# Tuning a minibinder against rubrerythrin

The target is a rubrerythrin diiron-binding domain-containing protein from Thermotogae.

Target sequence: MVGLKELMGIALKIEGAGFAYYQKLMERASGKMKELFADLAEQERAHAETFRTMLDDEEKDQSKSGWIEEESAGYLSSYAEISIFPKLQSDEIPASFEDAVKLAMDVEKESIIFYSEIKEYLPKQRDIAQIISEEKDHLRRLVRIYGEK

Starting binder: QEDEDFDEEEFLKLILEQFKKLEILLIIFEKSGHPRKVEAVLDLLEIFEEILEEAMEEEEEEEEEEQ

Modelled complex:
């Protein structure tokens, strides 16, 4: 059985890795690209704070911690660790702009699916819905900048 | 070949690739009974459809240099 604190911790790790990835892209970029990646990095940082706040609040209310069916929880944990984290924690950012942006797109899609699945189990569902909306905006901006090249 | 034809072809190739990936996920999630994941994949497909429509509307940005 996987607890809500574990899911919030996974989300926090995802957002932290995303922040680092976009910072690395920002450092290599110029012009519009640099502005885009800086904005995305800042939003990932804000998302991490949202999940940290949820985690802190959940730790204060241990008597009511939610639980998820073991099969679903195992899938969600494995998905994040196998799919999302390795892509974001690679020491090498793809050398080409196109591949780097495609990797970011894949991560944004996977995060949207992950957060959409876990939202029903978490408190503050409106905050999670807003994060999902912002991640969708990230995806739109990445696809648009890809087409401009 | 950084000209217009190359960029448009690469953009369409990306969009098609994303549709194919999402369609596979849609099938998987429908068969495994994950309605919230199905809904998320449908939202993602709609995003790419919207972007493609916007790109078609923006094709006119070029002609200001010639009339």
């Amino acid at each position: 059985m996987v607890g809500l604190k574990e899911l919030m911790g996974i989300a926090l790790k995802i957002e932290g890795a995303g922040f680092a990835y976009y910072q690395k892209l920002m450092e290599r970029a110029s012009g519009k690209m640099k502005e885009l990646f800086a904005d995305l990095a800042e939003q990932e940082r804000a998302h991490a704070e949202t999940f940290r706040t949820m985690l802190d609040d959940e730790e204060k209310d241990q008597s009511k911690s939610g639980w998820i069916e073991e099969e679903s929880a195992g899938y969600l944990s494995s998905y994040a660790e196998i799919s999302i984290f390795p892509k974001l924690q690679s020491d090498e950012i793809p050398a080409s702009f196109e591949d780097a942006v495609k990797l970011a797109m894949d991560v944004e899609k996977e995060s949207i699916i992950f957060y959409s699945e876990i939202k029903e189990y978490l408190p503050k569902q409106r905050d999670i819905a807003q994060i999902i909306s912002e991640e969708k905006d990230h995806l739109r901006r990445l696809v648009r900048i890809y087409g401009e090249k | 070949q950084e000209d217009e034809d190359f960029d448009e072809e690469e953009f369409l190739k990306l969009i098609l690739e994303q549709f194919k990936k999402l369609e596979i996920l849609l099938i998987i999630f429908e068969k495994s009974g994950h309605p919230r994941k199905v809904e998320a994949v449908l939202d993602l497909l709609e995003i790419f459809e919207e972007i493609l429509e916007e790109a078609m509307e923006e094709e006119e940005e070029e002609e200001e240099e010639e009339q």

All structures and binding effects here are computed predictions, not experimental findings.

## Round 1: Asp43Glu/Leu44Ile

The binder's Asp43 forms a salt bridge with the target's Lys136, and Leu44 rests against the target's Lys109, Ile112 and Ile113. Is this variant predicted to bind worse than the starting design?

Result: No, better, and it becomes the baseline. Both replacements keep their partners, and the binder's Val41 now reaches Ile113. A snugger fit may explain the gain, though neither replacement can be credited alone.

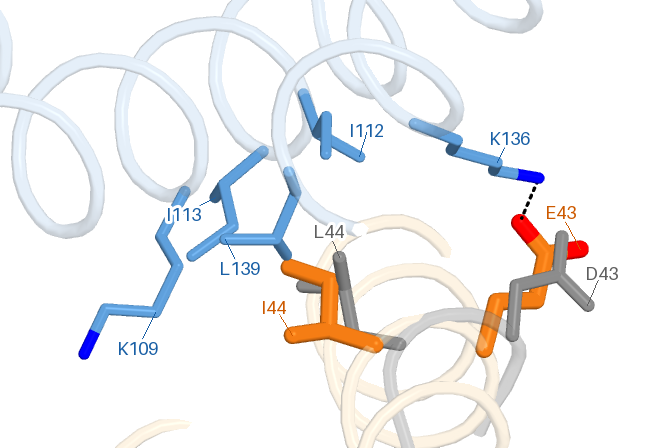
Leu44Ile/Asp43Glu near the target's Lys109, Ile112, Ile113 and Lys136, with old side chains gray, new ones orange and target residues blue. Only one of the repeated predictions is pictured each time, with dashes for its possible hydrogen bonds; some don't hold up in repeat predictions, and the text doesn't count them.

## Round 2: Phe6Tyr/Leu14Trp

Phe6 touches the target's Phe97, Tyr146 and Gly147, while Leu14 meets its Lys102, Met105 and Tyr146. Should we expect a downgrade from the baseline?

Result: Yes, a predicted downgrade. Tyr6 has no lasting contact, and Trp14 trades Lys102 for the target's Val143. Lost packing may outweigh a salt bridge gained between the binder's Glu50 and the target's Arg140.

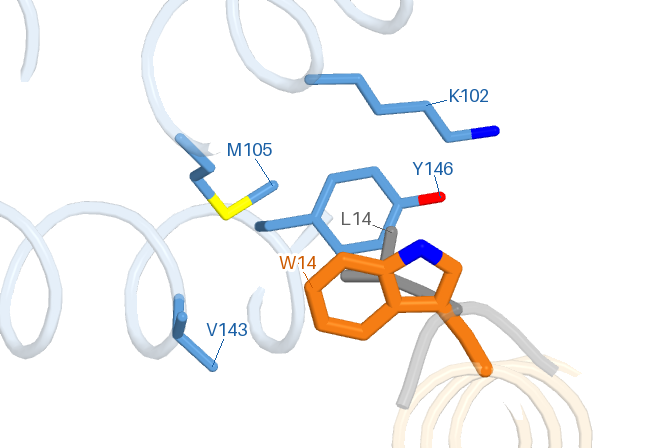
Leu14Trp beside the target's Lys102, Met105, Val143 and Tyr146.

## Round 3: Glu4Asp/Leu14Tyr

Glu4 has no stable partner, and Leu14 lies against the target's Lys102, Met105 and Tyr146. Is the target now predicted to be bound more firmly?

Result: No, less firmly. Asp4 is also unengaged and Tyr14 keeps the same neighbors, so the contacts offer no explanation. Possibly a flat ring fits here less well than leucine.

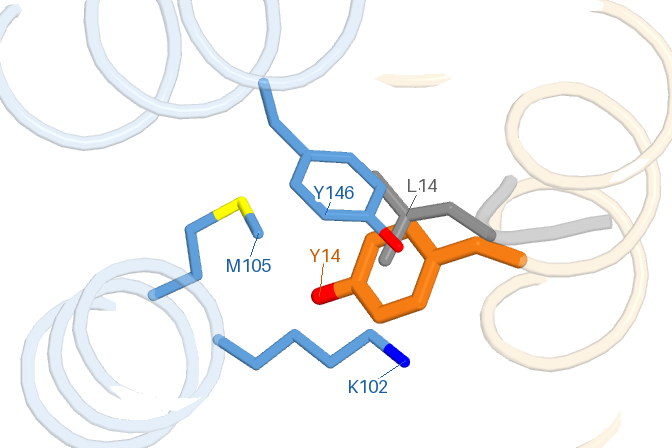
Leu14Tyr beside the target's Lys102, Met105 and Tyr146.

## Round 4: Phe11Ile/Glu54Arg

Phe11 covers the target's Val143, Tyr146 and Gly147, and Glu54 pairs with its Arg144. Does the modelled variant hold on as well as before?

Result: No, far less well. Ile11 keeps the same partners, but Arg54 loses the salt bridge. Elsewhere, the binder's His34 leaves the target's Tyr75, and its Lys21 lies near the target's like-charged Lys109. The charge reversal and the smaller side chain at 11 could both contribute.

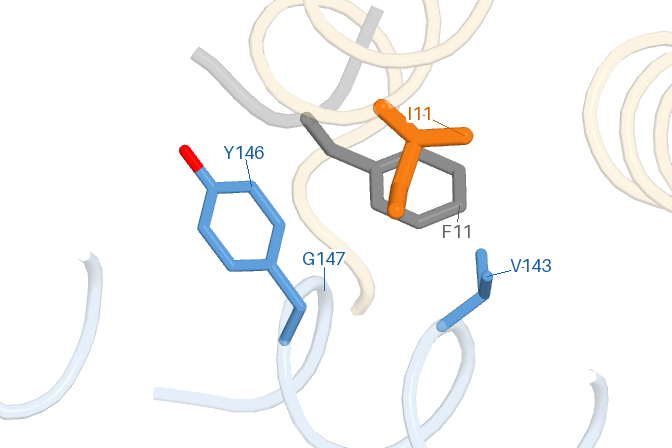
Phe11Ile beside the target's Val143, Tyr146 and Gly147.

## Round 5: Ala40His/Ile44Met/Ile47Leu

Ala40 touches the target's Ile113, Ile44 its Lys109, Ile112 and Ile113, and Ile47 its Lys136 and Arg140. What is the predicted consequence for binding?

Result: Greatly reduced binding. The binder cannot be placed reliably, so its new contacts are unknown. Histidine may crowd alanine's spot, or the reshaped hydrophobic side chains may fit poorly.

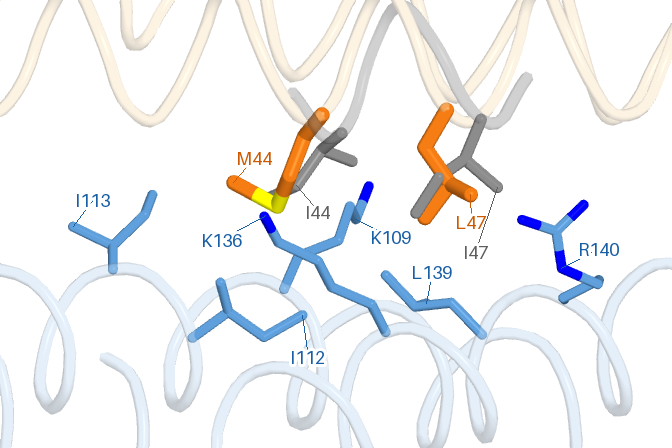
Ile44Met/Ile47Leu with the target's Lys109, Ile112, Ile113, Lys136 and Arg140.

## Round 6: Phe6Asp/Ile51Asp

Phe6 contacts the target's Phe97, Tyr146 and Gly147, and Ile51 its Arg140, Val143 and Arg144. Do these replacements give better predicted affinity?

Result: No, far poorer affinity, with no dependable binding arrangement. Aspartate probably cannot replace hydrophobic packing, even near arginines, whose carbon stems also offer a packing surface.

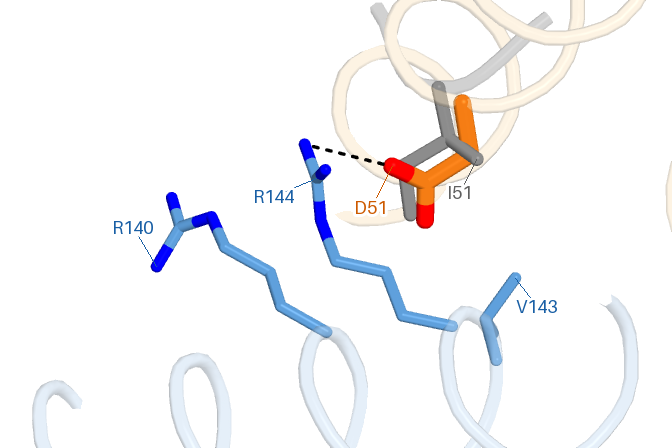
Ile51Asp beside the target's Arg140, Val143 and Arg144.

## Round 7: Glu43Lys/Ile47Phe

Glu43 pairs with the target's Lys136, and Ile47 leans on that lysine and the target's Arg140. Is this variant expected to bind worse than the baseline?

Result: Yes, much worse, and its position on the target is uncertain. Lys43 would turn attraction into repulsion, and Phe47 may be too bulky.

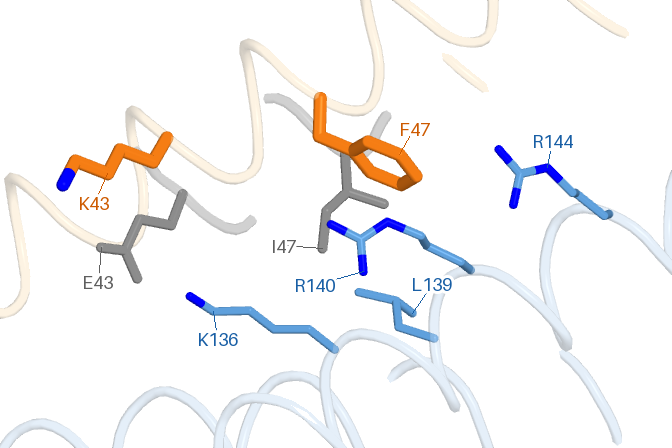
Ile47Phe/Glu43Lys overlaid on the baseline's pose, near the target's Lys136, Leu139, Arg140 and Arg144.

## Round 8: Lys21Gln/Leu25Gln

Lys21 forms a salt bridge with the target's Asp106, and Leu25 only grazes its Ile113. Should this pair count as a predicted downgrade?

Result: No, an upgrade, and it becomes the baseline. Gln21 hydrogen-bonds to the target's Lys109, and Gln25 to its Glu110. Neutral amides plausibly suit this patch of mixed charges, since they can bond to either sign without repulsion.

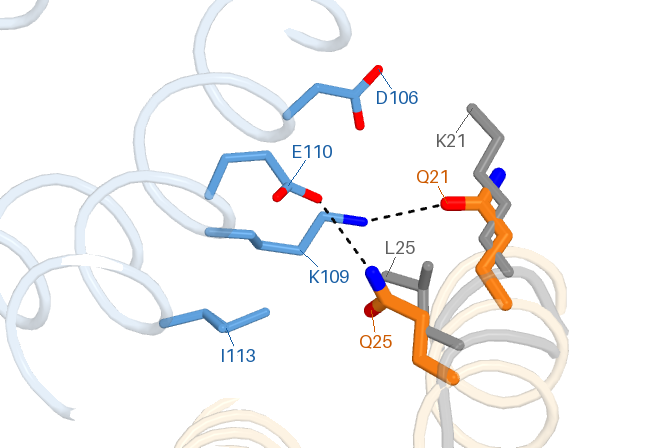
Lys21Gln/Leu25Gln facing the target's Asp106, Lys109, Glu110 and Ile113.

## Round 9: Lys37Ala/Ala40Gly/Ile47Asp

Lys37 lies along the target's Ile113 and Glu117, Ala40 touches Ile113 too, and Ile47 meets the target's Lys136 and Arg140. Should we expect a firmer grip?

Result: No, the predicted grip is far weaker, and no trustworthy complex emerges. Each replacement removes nonpolar surface, and glycine may also loosen the binder's second helix.

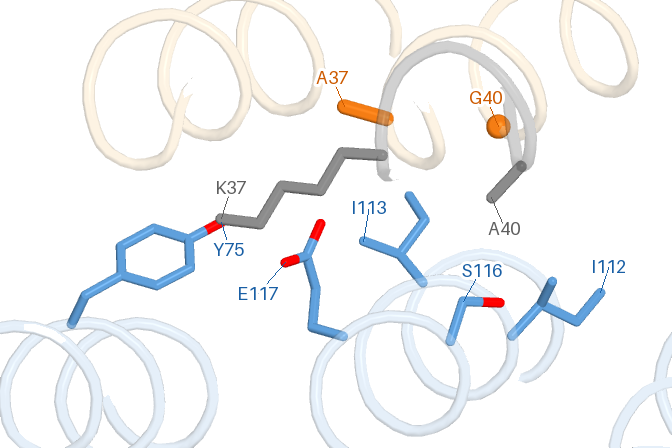
Lys37Ala/Ala40Gly near the target's Tyr75, Ile113 and Glu117.

## Round 10: Asp7His/Glu17Asp

Asp7 brushes the target's Gly147 and Lys149, while Glu17 pairs with its Lys102. Is the binder predicted to hold on as well as before?

Result: Yes, about as well, so the baseline stays. His7 rests on Gly147 and Lys149 and hydrogen-bonds to the target backbone at Gly147 and Glu148. The shorter Asp17 loses the salt bridge. These effects may cancel, or both may be minor.

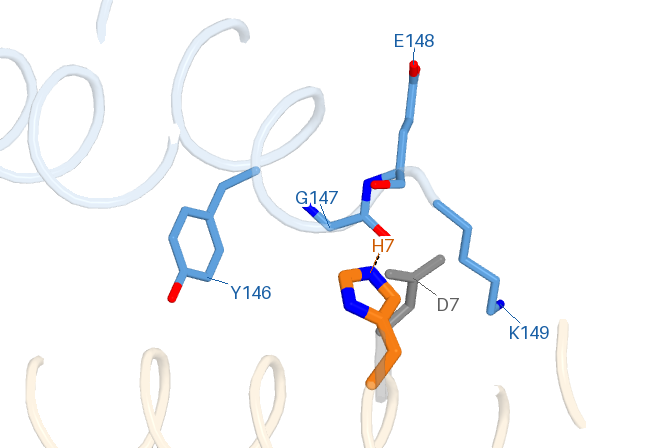
Asp7His beside the target's Gly147, Glu148 and Lys149.

## Round 11: Glu43Arg/Ile44Leu/Ile51Pro

Glu43 pairs with the target's Lys136, Ile44 meets its Lys109, Ile112 and Ile113, and Ile51 its Arg140, Val143 and Arg144. How is binding expected to respond?

Result: Reduced binding is predicted. Arg43 hardly reaches Lys136, Leu44 keeps its neighbors, and Pro51 retains only Val143. The binder shifts, gaining packing through Phe6 but losing some through Phe11 and Leu14. The missing salt bridge and proline's tendency to disrupt helices are plausible causes.

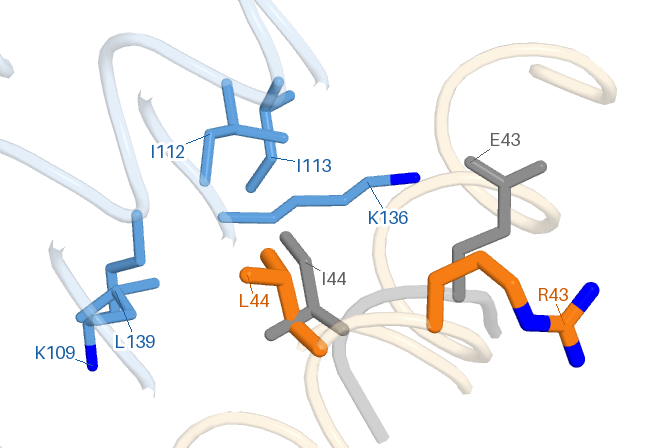
Ile44Leu/Glu43Arg near the target's Lys109, Ile112, Ile113 and Lys136.

## Round 12: Gln18Asn/His34Arg/Ile44Ala

Gln18 hydrogen-bonds to the target's Lys109, the loop residue His34 skims its Glu117, and Ile44 sits on its Lys109, Ile112 and Ile113. Does computed affinity improve?

Result: No, it is far poorer, and the binder's placement is unresolved. Alanine likely leaves a gap against the target's isoleucines, although the other replacements may contribute.

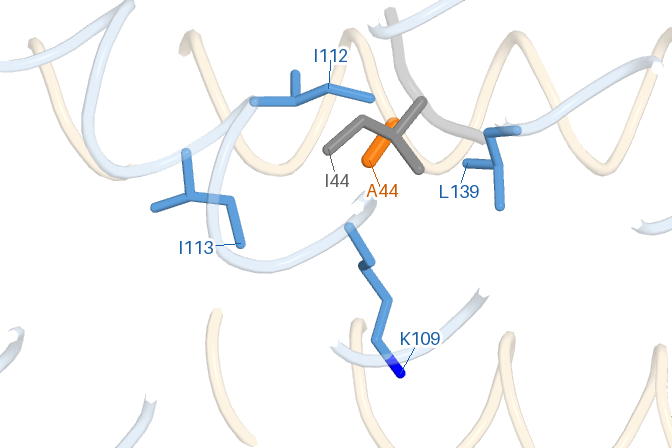
Ile44Ala facing the target's Lys109, Ile112, Ile113 and Leu139.

## Round 13: Gln18Glu/Ile44Val

Gln18 and Ile44 both contact the target's Lys109, and Ile44 also touches its Ile112 and Ile113. Is this variant modelled as a worse binder?

Result: Yes, worse. Glu18 gains a salt bridge with Lys109 but approaches the target's negative Asp106, and Val44 no longer reaches Ile113. Repulsion or lost packing could be responsible, even though the binder's Phe48 picks up Lys109.

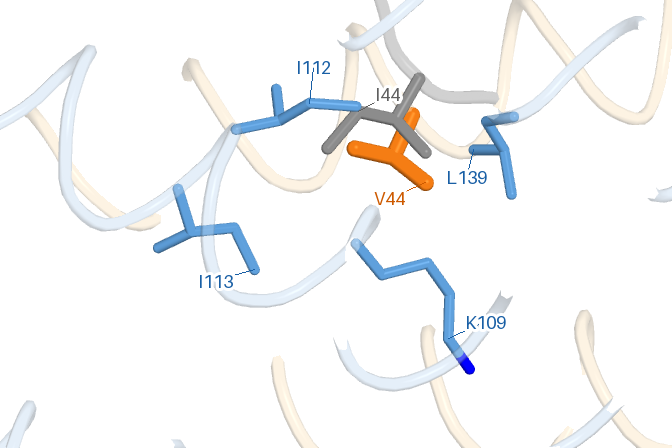
Ile44Val facing the target's Lys109, Ile112, Ile113 and Leu139.

## Round 14: Glu4Ile/Leu14Ala

Glu4 scarcely meets the target's Lys149, while Leu14 nestles among its Lys102, Met105 and Tyr146. Do the predictions make this a downgrade?

Result: Yes, a large one. Ala14 keeps only Lys102, and Ile4 finds the target's Met33 and Phe97. The binder shifts, gaining packing on the target's Lys109, while its Glu17, Gln21 and Ile51 each lose a partner. Together with the aromatic variants, this suggests that position 14 prefers leucine's size and shape.

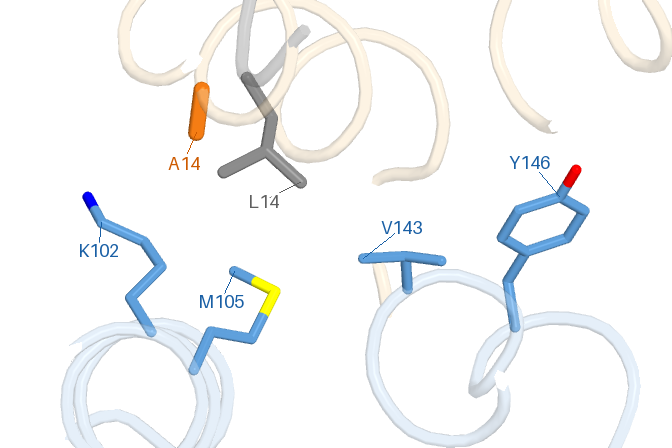
Leu14Ala beside the target's Lys102, Met105, Val143 and Tyr146.

## Round 15: Ile47Glu/Ile51Glu

Ile47 rests on the target's Lys136 and Arg140, and Ile51 on its Arg140, Val143 and Arg144. Is the target expected to be held more firmly?

Result: No, far less firmly, and no credible bound position is predicted. Despite its positive charges, this stretch of the target seems to favor hydrophobic partners here.

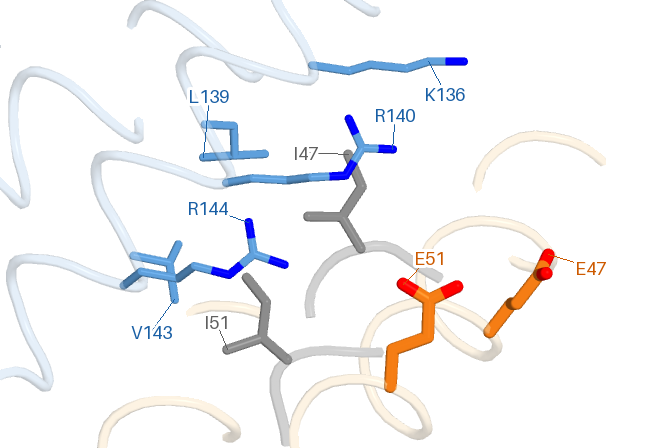
Ile51Glu/Ile47Glu overlaid on the baseline's pose, near the target's Lys136, Arg140, Val143 and Arg144.

## Round 16: Phe11Trp/Gln18Asn/Lys37Met

Phe11 touches the target's Val143 and Gly147, Gln18 hydrogen-bonds to its Lys109, and Lys37 lies along its Ile113 and Glu117. Does the modelled binder hold on as well as before?

Result: Yes, and even better, so these replacements are kept. Trp11 hydrogen-bonds to Val143's backbone and covers the target's Tyr146 and Gly147, while Asn18 preserves the Lys109 bond. Met37 adds the target's Tyr75 and Tyr79 to its partners, and the binder's Phe29 also reaches Tyr79. Broader packing probably outweighs the salt bridges lost by the binder's Glu17 and Arg36.

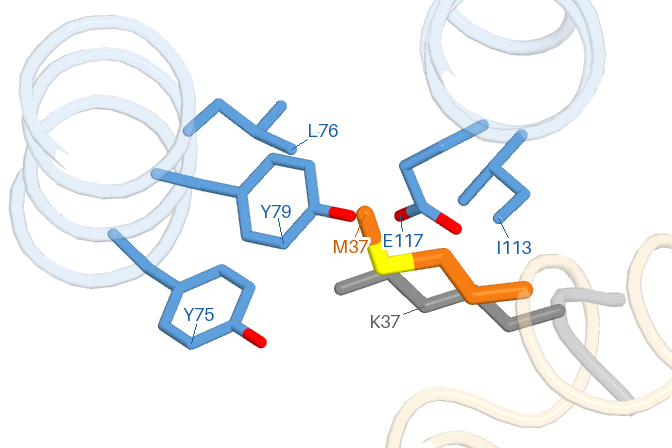
Lys37Met among the target's Tyr75, Tyr79, Ile113 and Glu117.

## The final design

The best design combines rounds 1, 8 and 16: Phe11Trp/Gln18Asn/Lys21Gln/Leu25Gln/Lys37Met/Asp43Glu/Leu44Ile. It is predicted to bind far better than the start, with a confidently modelled interface.

Final binder: QEDEDFDEEEWLKLILENFKQLEIQLIIFEKSGHPRMVEAVLEILEIFEEILEEAMEEEEEEEEEEQ

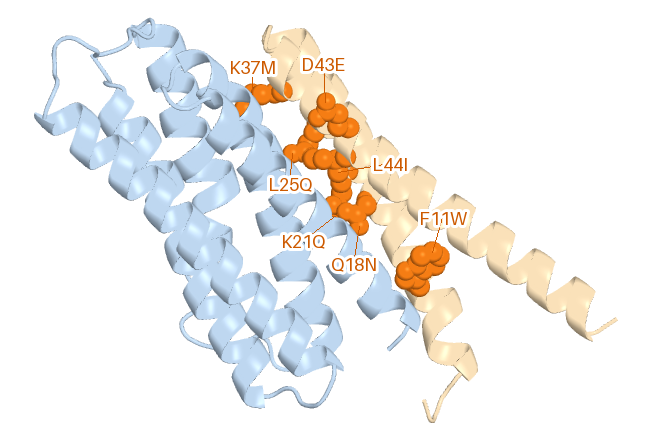
The final complex, with the target pale blue, the binder pale orange and side chains that differ from the start as orange spheres.

## What this target wants

Replacements were tested in groups, so single-position preferences are inferences. The predictions favor a hydrophobic face on the binder's second helix: Met37 by the target's Tyr75 and Tyr79, a small Ala40 on its Ile113, and Ile44 against its Ile112 and Ile113. Ile47, Phe48 and Ile51 continue that face along the target's Lys136 to Arg144 stretch. Beside them, acidic Glu43 and Glu54 pair with the target's Lys136 and Arg144.

On the first helix, the predictions favor Trp11 by the target's Tyr146 and Gly147, Leu14 against its Met105, and neutral amides at 18 and 21 for its Lys109. Gln25 is retained, though its hydrogen bond is not seen in the final model.

They disfavor acids at binder positions 47 and 51, positive charges at 43 and 54, smaller side chains at 44, aromatic rings or alanine at 14, and glycine or proline within the second helix.